# Mutating an antibody Fv against an SH3 domain-containing protein

The target is an SH3 domain-containing protein: MSTNFELRRQTDDLVYSFARADRPDGLLGFKRADRDLWIVFKGRLGWVAWDDENQVVAGRPWNVLPEDQPADCPPQGDWVSKKGNRSYVYELVHVNPSDP

Our starting Fv, numbered sequentially along each chain: VH: EVQLQESGPSLVKPSQTLSLTCSVTGDSVDEHLWSWIRKFPGNKLEYMGYIHDDGDLEYHPSLKSRISITRDTSKNQYYLQLNSVTTEDTATYYCARGQVGYWGQGTSVTVSS VL: DIVLTQSPATLSVTPGDSVSLSCRASQSVNDRLHWYQQKSHESPRLLIKYATRLLSGIPSRFSGSGSGTDFTLSINSVETEDFGMYFCQQTYKFPFTFGGGTKLEIK

Computed backbone of the complex, before any changes:
Amino acid sequence: MSTNFELRRQTDDLVYSFARADRPDGLLGFKRADRDLWIVFKGRLGWVAWDDENQVVAGRPWNVLPEDQPADCPPQGDWVSKKGNRSYVYELVHVNPSDP
Amino acid sequence: EVQLQESGPSLVKPSQTLSLTCSVTGDSVDEHLWSWIRKFPGNKLEYMGYIHDDGDLEYHPSLKSRISITRDTSKNQYYLQLNSVTTEDTATYYCARGQVGYWGQGTSVTVSS
Amino acid sequence: DIVLTQSPATLSVTPGDSVSLSCRASQSVNDRLHWYQQKSHESPRLLIKYATRLLSGIPSRFSGSGSGTDFTLSINSVETEDFGMYFCQQTYKFPFTFGGGTKLEIK
Repeated sequence: MSTNFELRRQTDDLVYSFARADRPDGLLGFKRADRDLWIVFKGRLGWVAWDDENQVVAGRPWNVLPEDQPADCPPQGDWVSKKGNRSYVYELVHVNPSDP
Repeated sequence: EVQLQESGPSLVKPSQTLSLTCSVTGDSVDEHLWSWIRKFPGNKLEYMGYIHDDGDLEYHPSLKSRISITRDTSKNQYYLQLNSVTTEDTATYYCARGQVGYWGQGTSVTVSS
Repeated sequence: DIVLTQSPATLSVTPGDSVSLSCRASQSVNDRLHWYQQKSHESPRLLIKYATRLLSGIPSRFSGSGSGTDFTLSINSVETEDFGMYFCQQTYKFPFTFGGGTKLEIK
């Protein structure tokens, strides 16, 4: 499996790609191709963008409660993250696996 | 609303350096991607490169030896420098925010003796 | 580099006609194909992102379709303000590239 999801930054169309990968803790995870950043299900928090190096939440779905989220994949739509003193909005899009 | 305005010389001699400025209002050049694109006579477009909000650069491989994109956050401007120009660099040059989207008005540059 | 081939090079039509413009990629670009319009003496204007997403403020007579390698921009009932150049752009793989353009002109 290659790319499962993209985060598309709304202001400039910067795109980050995520694909299913094994997590050290054995849980379901999707890893960003270029960094140790993950999309994972974090219990009561639901799906989050998770920075494994710093052990912090880097982003969250906008206005989708954890109980309304799919159990086996991150919700599509707006996700919000913070970079420095500015918040960025991404759209999470489920994509077909790319044909290498 | 974001506005981008290119400025610089309209005529440059071969072998000289082309230097252009993009002045940005309504947004900050230390955020987003900021691009240079050019349109040659005959309607051929080339995406020259961009500067990332963290300062990383991407340059078209054919230009990599002679292009420089920089920014000055205190003036809210970013710049194109293209060294050793030839007549084949004659084009309209656009600055733009992002990989897709909003372009400035463009500035016509002729490279001629 | 990913080559985008636009056809036809020129399309001569009467206002009211419906037209389709083609963009073909030398390899799959998934849906990361975008359409611009450029009228005389203006900068390019983005019409459609990601193959099918019409930008706010663009008339609904414009639509986009396709994915992978074959993409189409459709204009339903061409209006006089629609004449000009149309370009496709891919942002799947750097360097990002443009098609050679289709000129839409009055018959």

Every structure and outcome here is a computer prediction, and nothing has been measured.

## Heavy-chain D53S + G98N

Predicted affinity drops sharply. In the parent, our best design so far, Asp53 in CDR-H2 forms salt bridges with target Arg9 and Lys83, while Gly98 in CDR-H3 grazes target Asp12. Serine gives up the charge and asparagine adds bulk. Either could hurt, but we have no reliable pose to inspect.

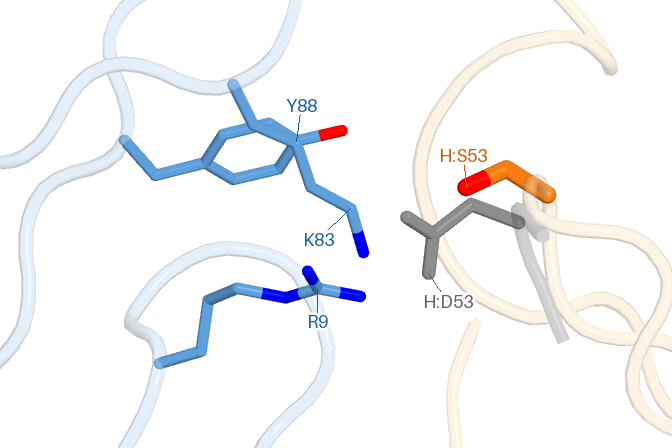
Heavy-chain D53S on the parent's pose near target Arg9, Lys83 and Tyr88, with the old side chain gray, the new one orange and target residues blue. In every panel, a dashed line is a polar contact in that particular model; the text goes by what most predictions agree on, which may be fewer bonds.

## Heavy-chain H52F + G98Y

This variant ranks far lower. The parent's His52, in CDR-H2, rests against target Leu14. Phenylalanine might seem a good partner for leucine, but it arrives with a bulky ring in place of Gly98, and the model cannot place the binder with confidence.

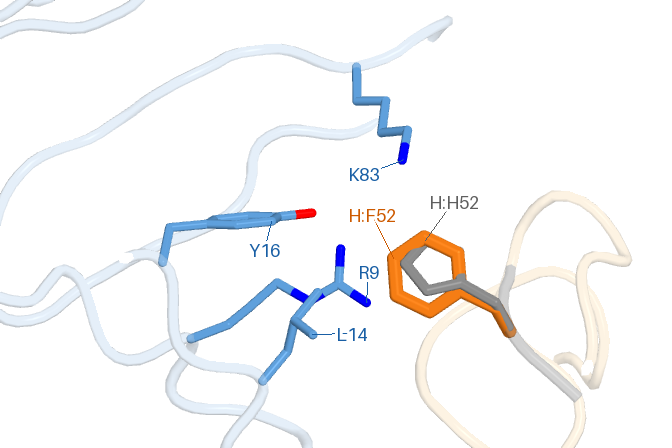
Heavy-chain H52F on the parent's pose, near target Arg9, Leu14, Tyr16 and Lys83.

## Heavy-chain V100R + light-chain R32V

The pair comes out far behind in the prediction. Originally, Val100 in CDR-H3 lies against target Asp13, and Arg32 in CDR-L1 against target Val15. Acid with arginine and valine with valine sound sensible, yet no dependable pose emerges.

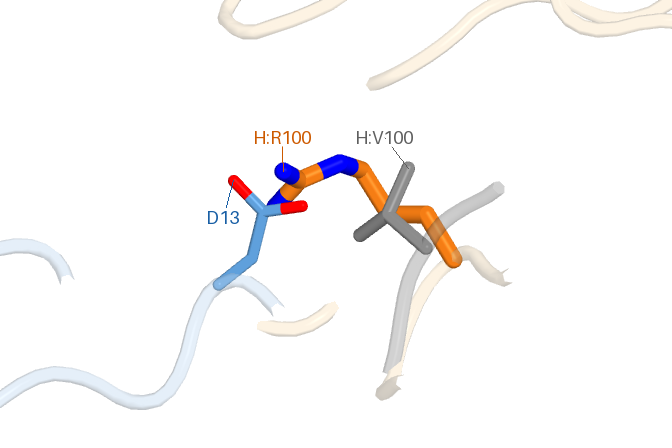
Heavy-chain V100R on the parent's pose, beside target Asp13.

## Heavy-chain H32F + D53I

Here predicted affinity decreases steeply. Phenylalanine cannot reproduce the hydrogen bond from His32, in CDR-H1, to target Thr11, and isoleucine cannot pair with target Arg9 and Lys83. Lost polar contacts are a plausible cause, though the pose is too uncertain to say.

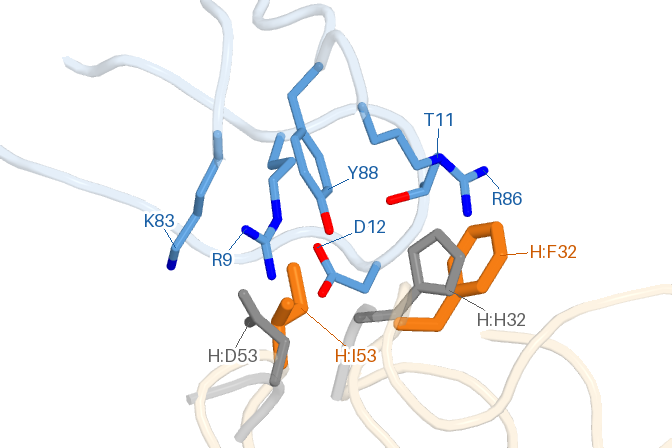
Heavy-chain H32F + D53I on the parent's pose, near target Arg9, Thr11, Asp12 and Lys83.

## Heavy-chain E31A + Q99T

This variant ranks higher and becomes the parent. In CDR-H1, Ala31 still touches target Arg86 but loses glutamate's salt bridge. In CDR-H3, Thr99 keeps the backbone-to-backbone hydrogen bond with target Asp12 and adds a bond to the backbone of Asp13. That may anchor the loop, although we cannot separate the mutations.

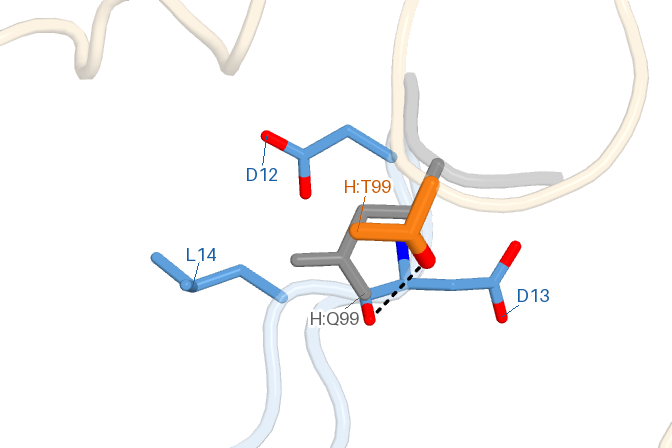
Heavy-chain Q99T beside target Asp12, Asp13 and Leu14.

## Heavy-chain D54E + light-chain D31Q

Predicted affinity holds about level, so the parent stays. The longer Glu54 in CDR-H2 reaches target Lys83 for a salt bridge, while Gln31 in CDR-L1 gives up aspartate's bridge to target Arg8. Heavy-chain His52 also loses a hydrogen bond to target Tyr16. Gains and losses may cancel.

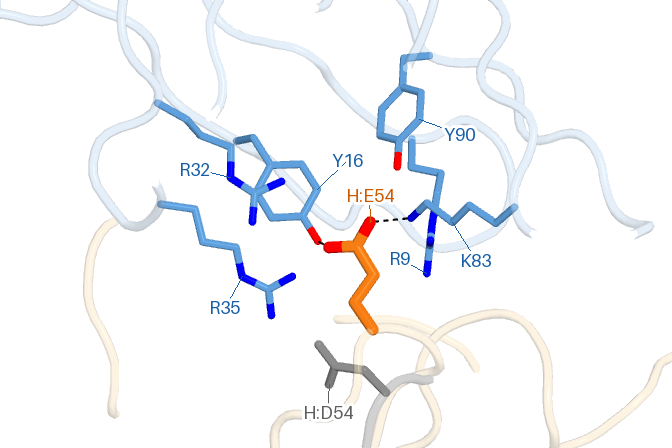
Heavy-chain D54E near target Arg9, Tyr16, Arg35 and Lys83.

## Heavy-chain H32S + H52E

These mutations come out ahead in the prediction, and we carry both forward. Ser32 still touches target Asp12 and Glu52 target Leu14, but the histidines' hydrogen bonds to target Thr11 and Tyr16 disappear.

The gains lie nearby: heavy-chain Asp30 and Ala31 make backbone hydrogen bonds to target Arg86 and Tyr88, respectively, and heavy-chain Asp56 pairs with target Arg35. Perhaps the loops settle differently.

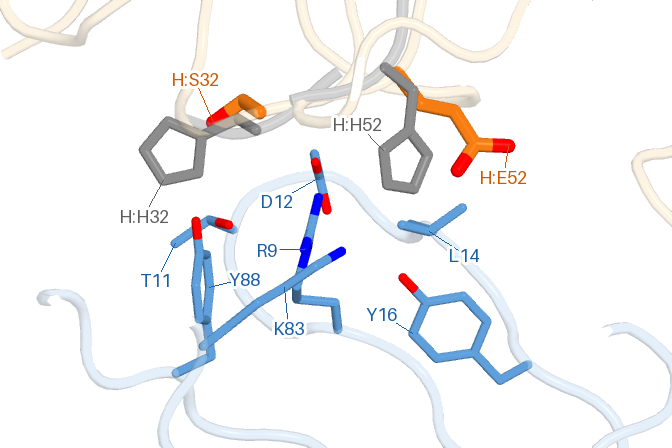
Heavy-chain H32S + H52E near target Thr11, Asp12, Leu14 and Tyr16.

## Heavy-chain S32N + L33Y, light-chain D31Q

The variant ranks lower. Asn32 gains hydrogen bonds to target Thr11 and Tyr88, and Tyr33, also in CDR-H1, keeps leucine's contacts with target Asp12 and Leu14. But heavy-chain Thr99 loses its bonds to the target backbone, and Gln31 drops the bridge to target Arg8. Extra bulk in CDR-H1 may displace CDR-H3.

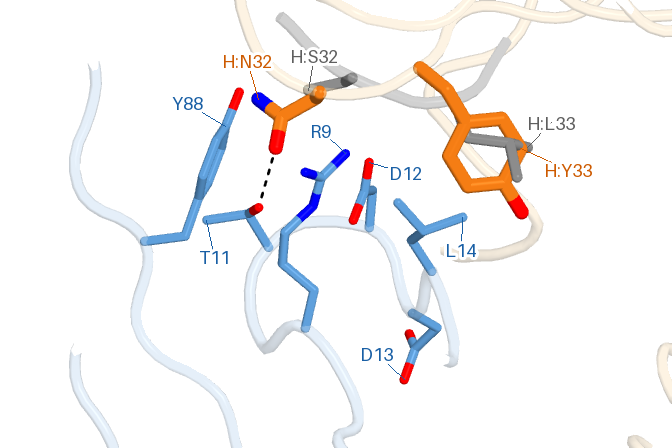
Heavy-chain S32N + L33Y near target Thr11, Asp12, Leu14 and Tyr88.

## Heavy-chain S32H + D53L, light-chain D31S

Predicted affinity decreases. His32 recovers its hydrogen bond to target Thr11. Leu53 leans on target Arg9 and Tyr88 but cannot form salt bridges, and Ser31 scarcely reaches target Arg8. Heavy-chain Glu52 picks up target Arg9, yet the bridges to target Arg35 vanish. The net loss of charge pairing probably costs us.

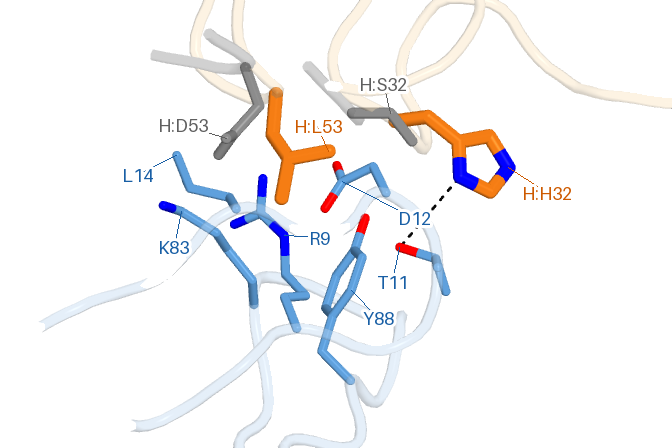
Heavy-chain S32H + D53L near target Arg9, Thr11, Lys83 and Tyr88.

## Heavy-chain D54V + T99Y + Y102E

The ranking hardly moves, and we keep the parent. Val54 forfeits a salt bridge to target Arg35. Tyr99 retains the backbone bond to target Asp12 and trades the bond to Asp13 for packing along Asp13, Leu14 and Val15, which may compensate. Position 102, in CDR-H3, makes no lasting contact either way.

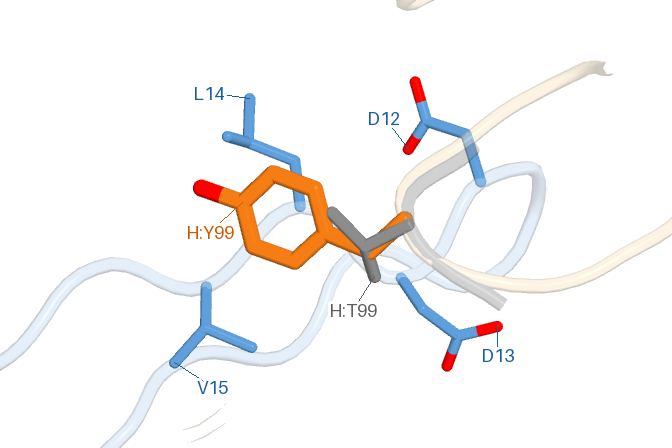
Heavy-chain T99Y along target Asp12, Asp13, Leu14 and Val15.

## Heavy-chain G98D, light-chain S28Y + Y50F

We see a large decrease in predicted affinity. Asp98 puts a negative charge near target Asp13, and heavy-chain Thr99 loses its bonds to the target backbone. In CDR-L2, Phe50 preserves the packing against target Arg8 and Asp13 but lacks tyrosine's hydrogen bond to Asp13. Position 28, in CDR-L1, remains marginal. The disruption around target Asp13 looks the likeliest cause.

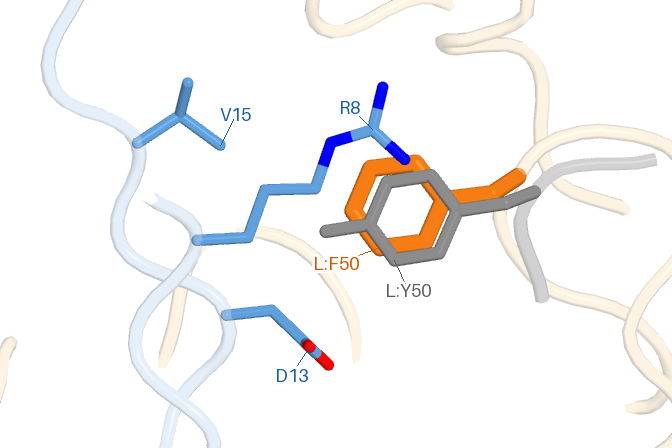
Light-chain Y50F beside target Arg8, Asp13 and Val15.

## Heavy-chain S32K + light-chain D31Y

This pair ties with the parent, which stays. Lys32 lies against target Thr11 and Asp12 without forming a salt bridge, and Tyr31 loses the bridge to target Arg8. New contacts from heavy-chain Glu52 and Asp53 to target Lys83 may offset the losses. Evidently, serine is not the only workable residue at heavy-chain 32.

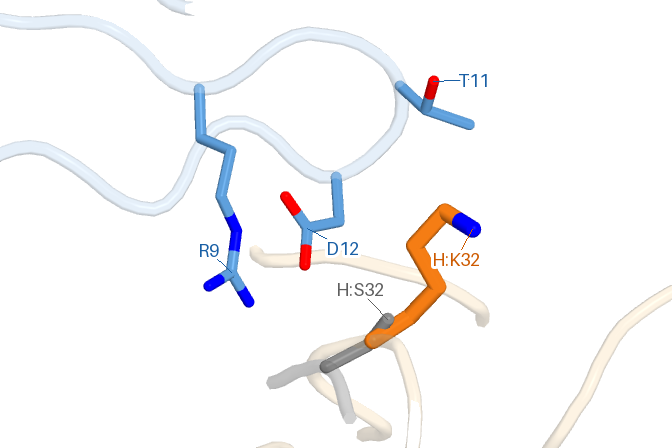
Heavy-chain S32K near target Arg9, Thr11 and Asp12.

## Heavy-chain G98N + V100K

The variant falls behind in the prediction. Asn98 makes a backbone hydrogen bond to target Asp13, while Lys100 leaves Asp13 for target Gln10, Thr11 and Asp12, bonding to the Gln10 backbone. Meanwhile, heavy-chain Thr99 loses its hold on the target backbone. CDR-H3 seems to shift into a less favorable arrangement.

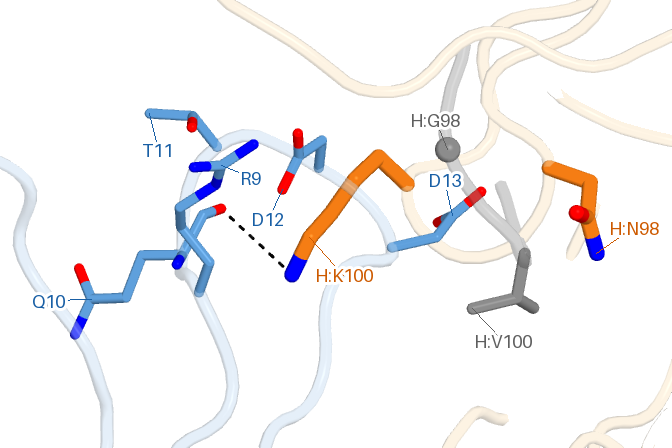
Heavy-chain G98N + V100K near target Gln10, Thr11, Asp12 and Asp13, with the parent laid onto the variant's pose.

## Heavy-chain E58K, light-chain N30R + K93Q

Predicted affinity increases, and this becomes our parent. Asn30 in CDR-L1 only brushed the target. The long, positive Arg30 forms a salt bridge with target Glu6 and lies against Val95 and Asp99. Heavy-chain Glu52, Asp53 and Asp54 also gain contacts with target Lys83.

Positions 58 in CDR-H2 and 93 in CDR-L3 make no stable contact before or after. Arg30 is thus the natural explanation, though indirect effects remain possible.

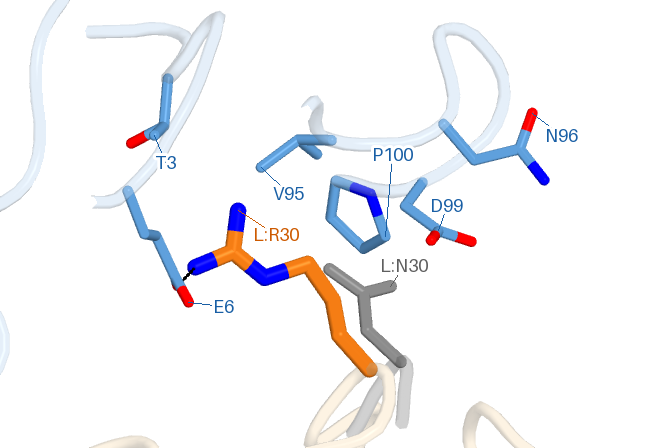
Light-chain N30R near target Glu6, Val95, Asn96 and Asp99.

## Heavy-chain E52T, light-chain S28V + R53G

This variant ranks about level and is set aside. Thr52 loses the bridge to target Lys83 and most contact with Leu14. Val28 touches target Pro100, as serine did. Gly53 in CDR-L2 removes both a salt bridge to target Glu91 and a likely repulsion from Arg8, which may balance.

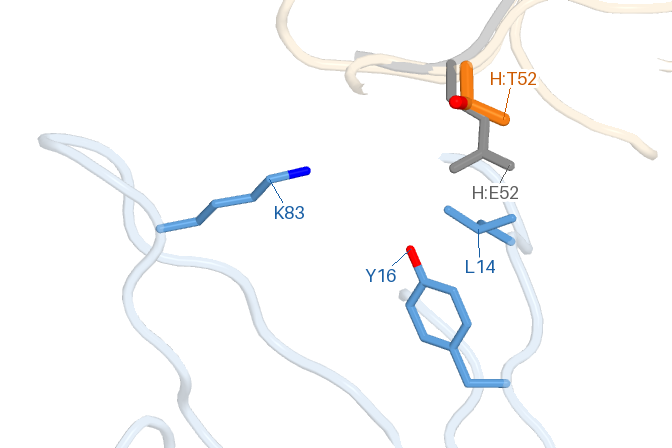
Heavy-chain E52T near target Leu14, Tyr16 and Lys83.

## Heavy-chain D53E + light-chain Y50E

These mutations rank much lower. Glu53 keeps the bridge to target Arg9, loses the one to Lys83, and sits near the negative Asp12. Glu50 replaces tyrosine's packing and hydrogen bond with a like charge beside target Asp13. Light-chain Arg30 also lets go of target Glu6. Repulsion from the target's aspartates probably contributes.

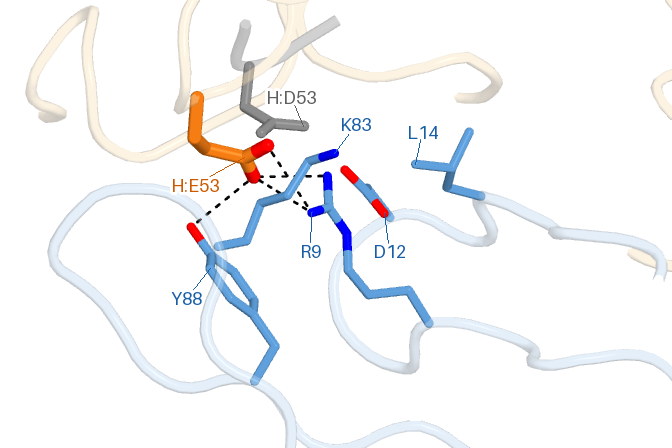
Heavy-chain D53E near target Arg9, Asp12, Lys83 and Tyr88.

## Heavy-chain L33Y + R97Y, light-chain Y50H

The prediction puts this variant far behind. Tyr97 in CDR-H3 bonds to the backbone of target Thr11, as arginine did, and His50 retains tyrosine's contacts. Tyr33 stops packing against target Asp12, and heavy-chain Glu52 loses target Leu14 and Lys83. These changes do not fully explain so large a drop.

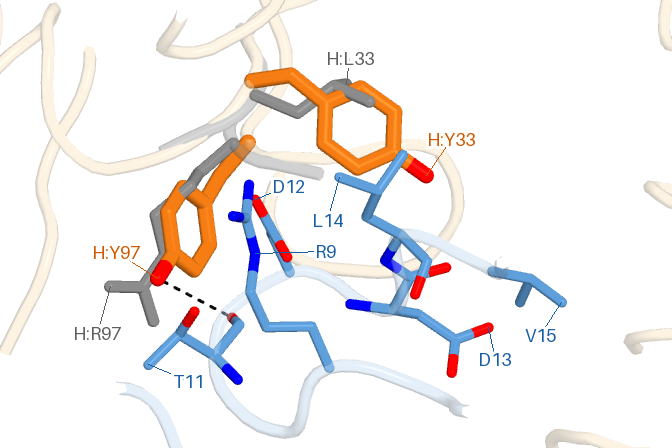
Heavy-chain L33Y + R97Y near target Thr11, Asp12 and Leu14.

## Heavy-chain G98Y, light-chain R30N + Y50F

Predicted affinity falls a long way. Tyr98 spreads over target Asp12, Asp13 and Leu14, but heavy-chain Leu33 and Glu52 lose contacts there, suggesting crowding. Asn30 surrenders arginine's hold on target Glu6, Val95 and Asp99, and Phe50 again lacks the hydrogen bond to target Asp13. Any of these could contribute.

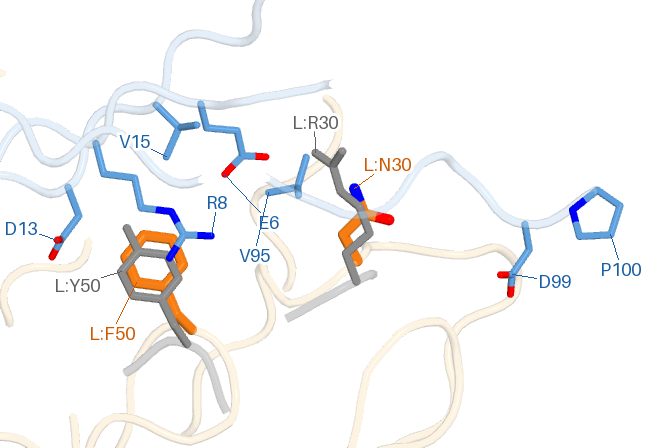
Light-chain R30N + Y50F near target Glu6, Arg8, Asp13 and Val95.

## The resulting design and the target's preferences

Our best design carries heavy-chain E31A + H32S + H52E + E58K + Q99T and light-chain N30R + K93Q. It ranks far higher than the start, with a confidently predicted interface.

Its sequence: VH: EVQLQESGPSLVKPSQTLSLTCSVTGDSVDASLWSWIRKFPGNKLEYMGYIEDDGDLKYHPSLKSRISITRDTSKNQYYLQLNSVTTEDTATYYCARGTVGYWGQGTSVTVSS VL: DIVLTQSPATLSVTPGDSVSLSCRASQSVRDRLHWYQQKSHESPRLLIKYATRLLSGIPSRFSGSGSGTDFTLSINSVETEDFGMYFCQQTYQFPFTFGGGTKLEIK

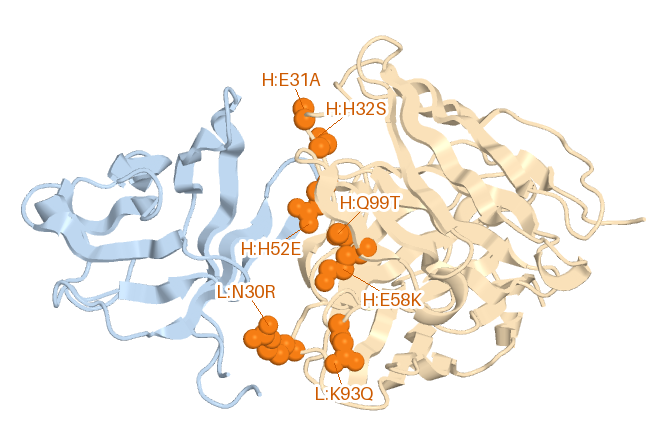
The whole final complex, with the target pale blue, the binder pale orange and side chains that differ from the start as orange spheres.

So what does this target want? Mutations always came in groups, so these preferences are inferences.

At the center, around target Thr11 to Leu14, the predictions favor backbone hydrogen bonding, supplied by heavy-chain Leu33, Arg97 and Thr99. They favor keeping heavy-chain Gly98, leucine at 33 and compact valine at 100, since every variant with something larger there ranks lower. Heavy-chain 31 and 32 can be small.

Facing target Arg9, Arg35 and Lys83, the predictions favor an acidic CDR-H2. Aspartate at heavy-chain 53 appears most important, while positions 52 and 54 allow some substitution.

On the light chain, they favor a long positive side chain at 30, reaching target Glu6, and tyrosine at 50, packing against target Arg8 and bonding to Asp13. Light-chain Lys49 also pairs with that aspartate, though it was never varied.

Finally, the predictions argue against adding acids beside target Asp12 and Asp13, and against extra contacts that cost CDR-H3 its hold on the target backbone.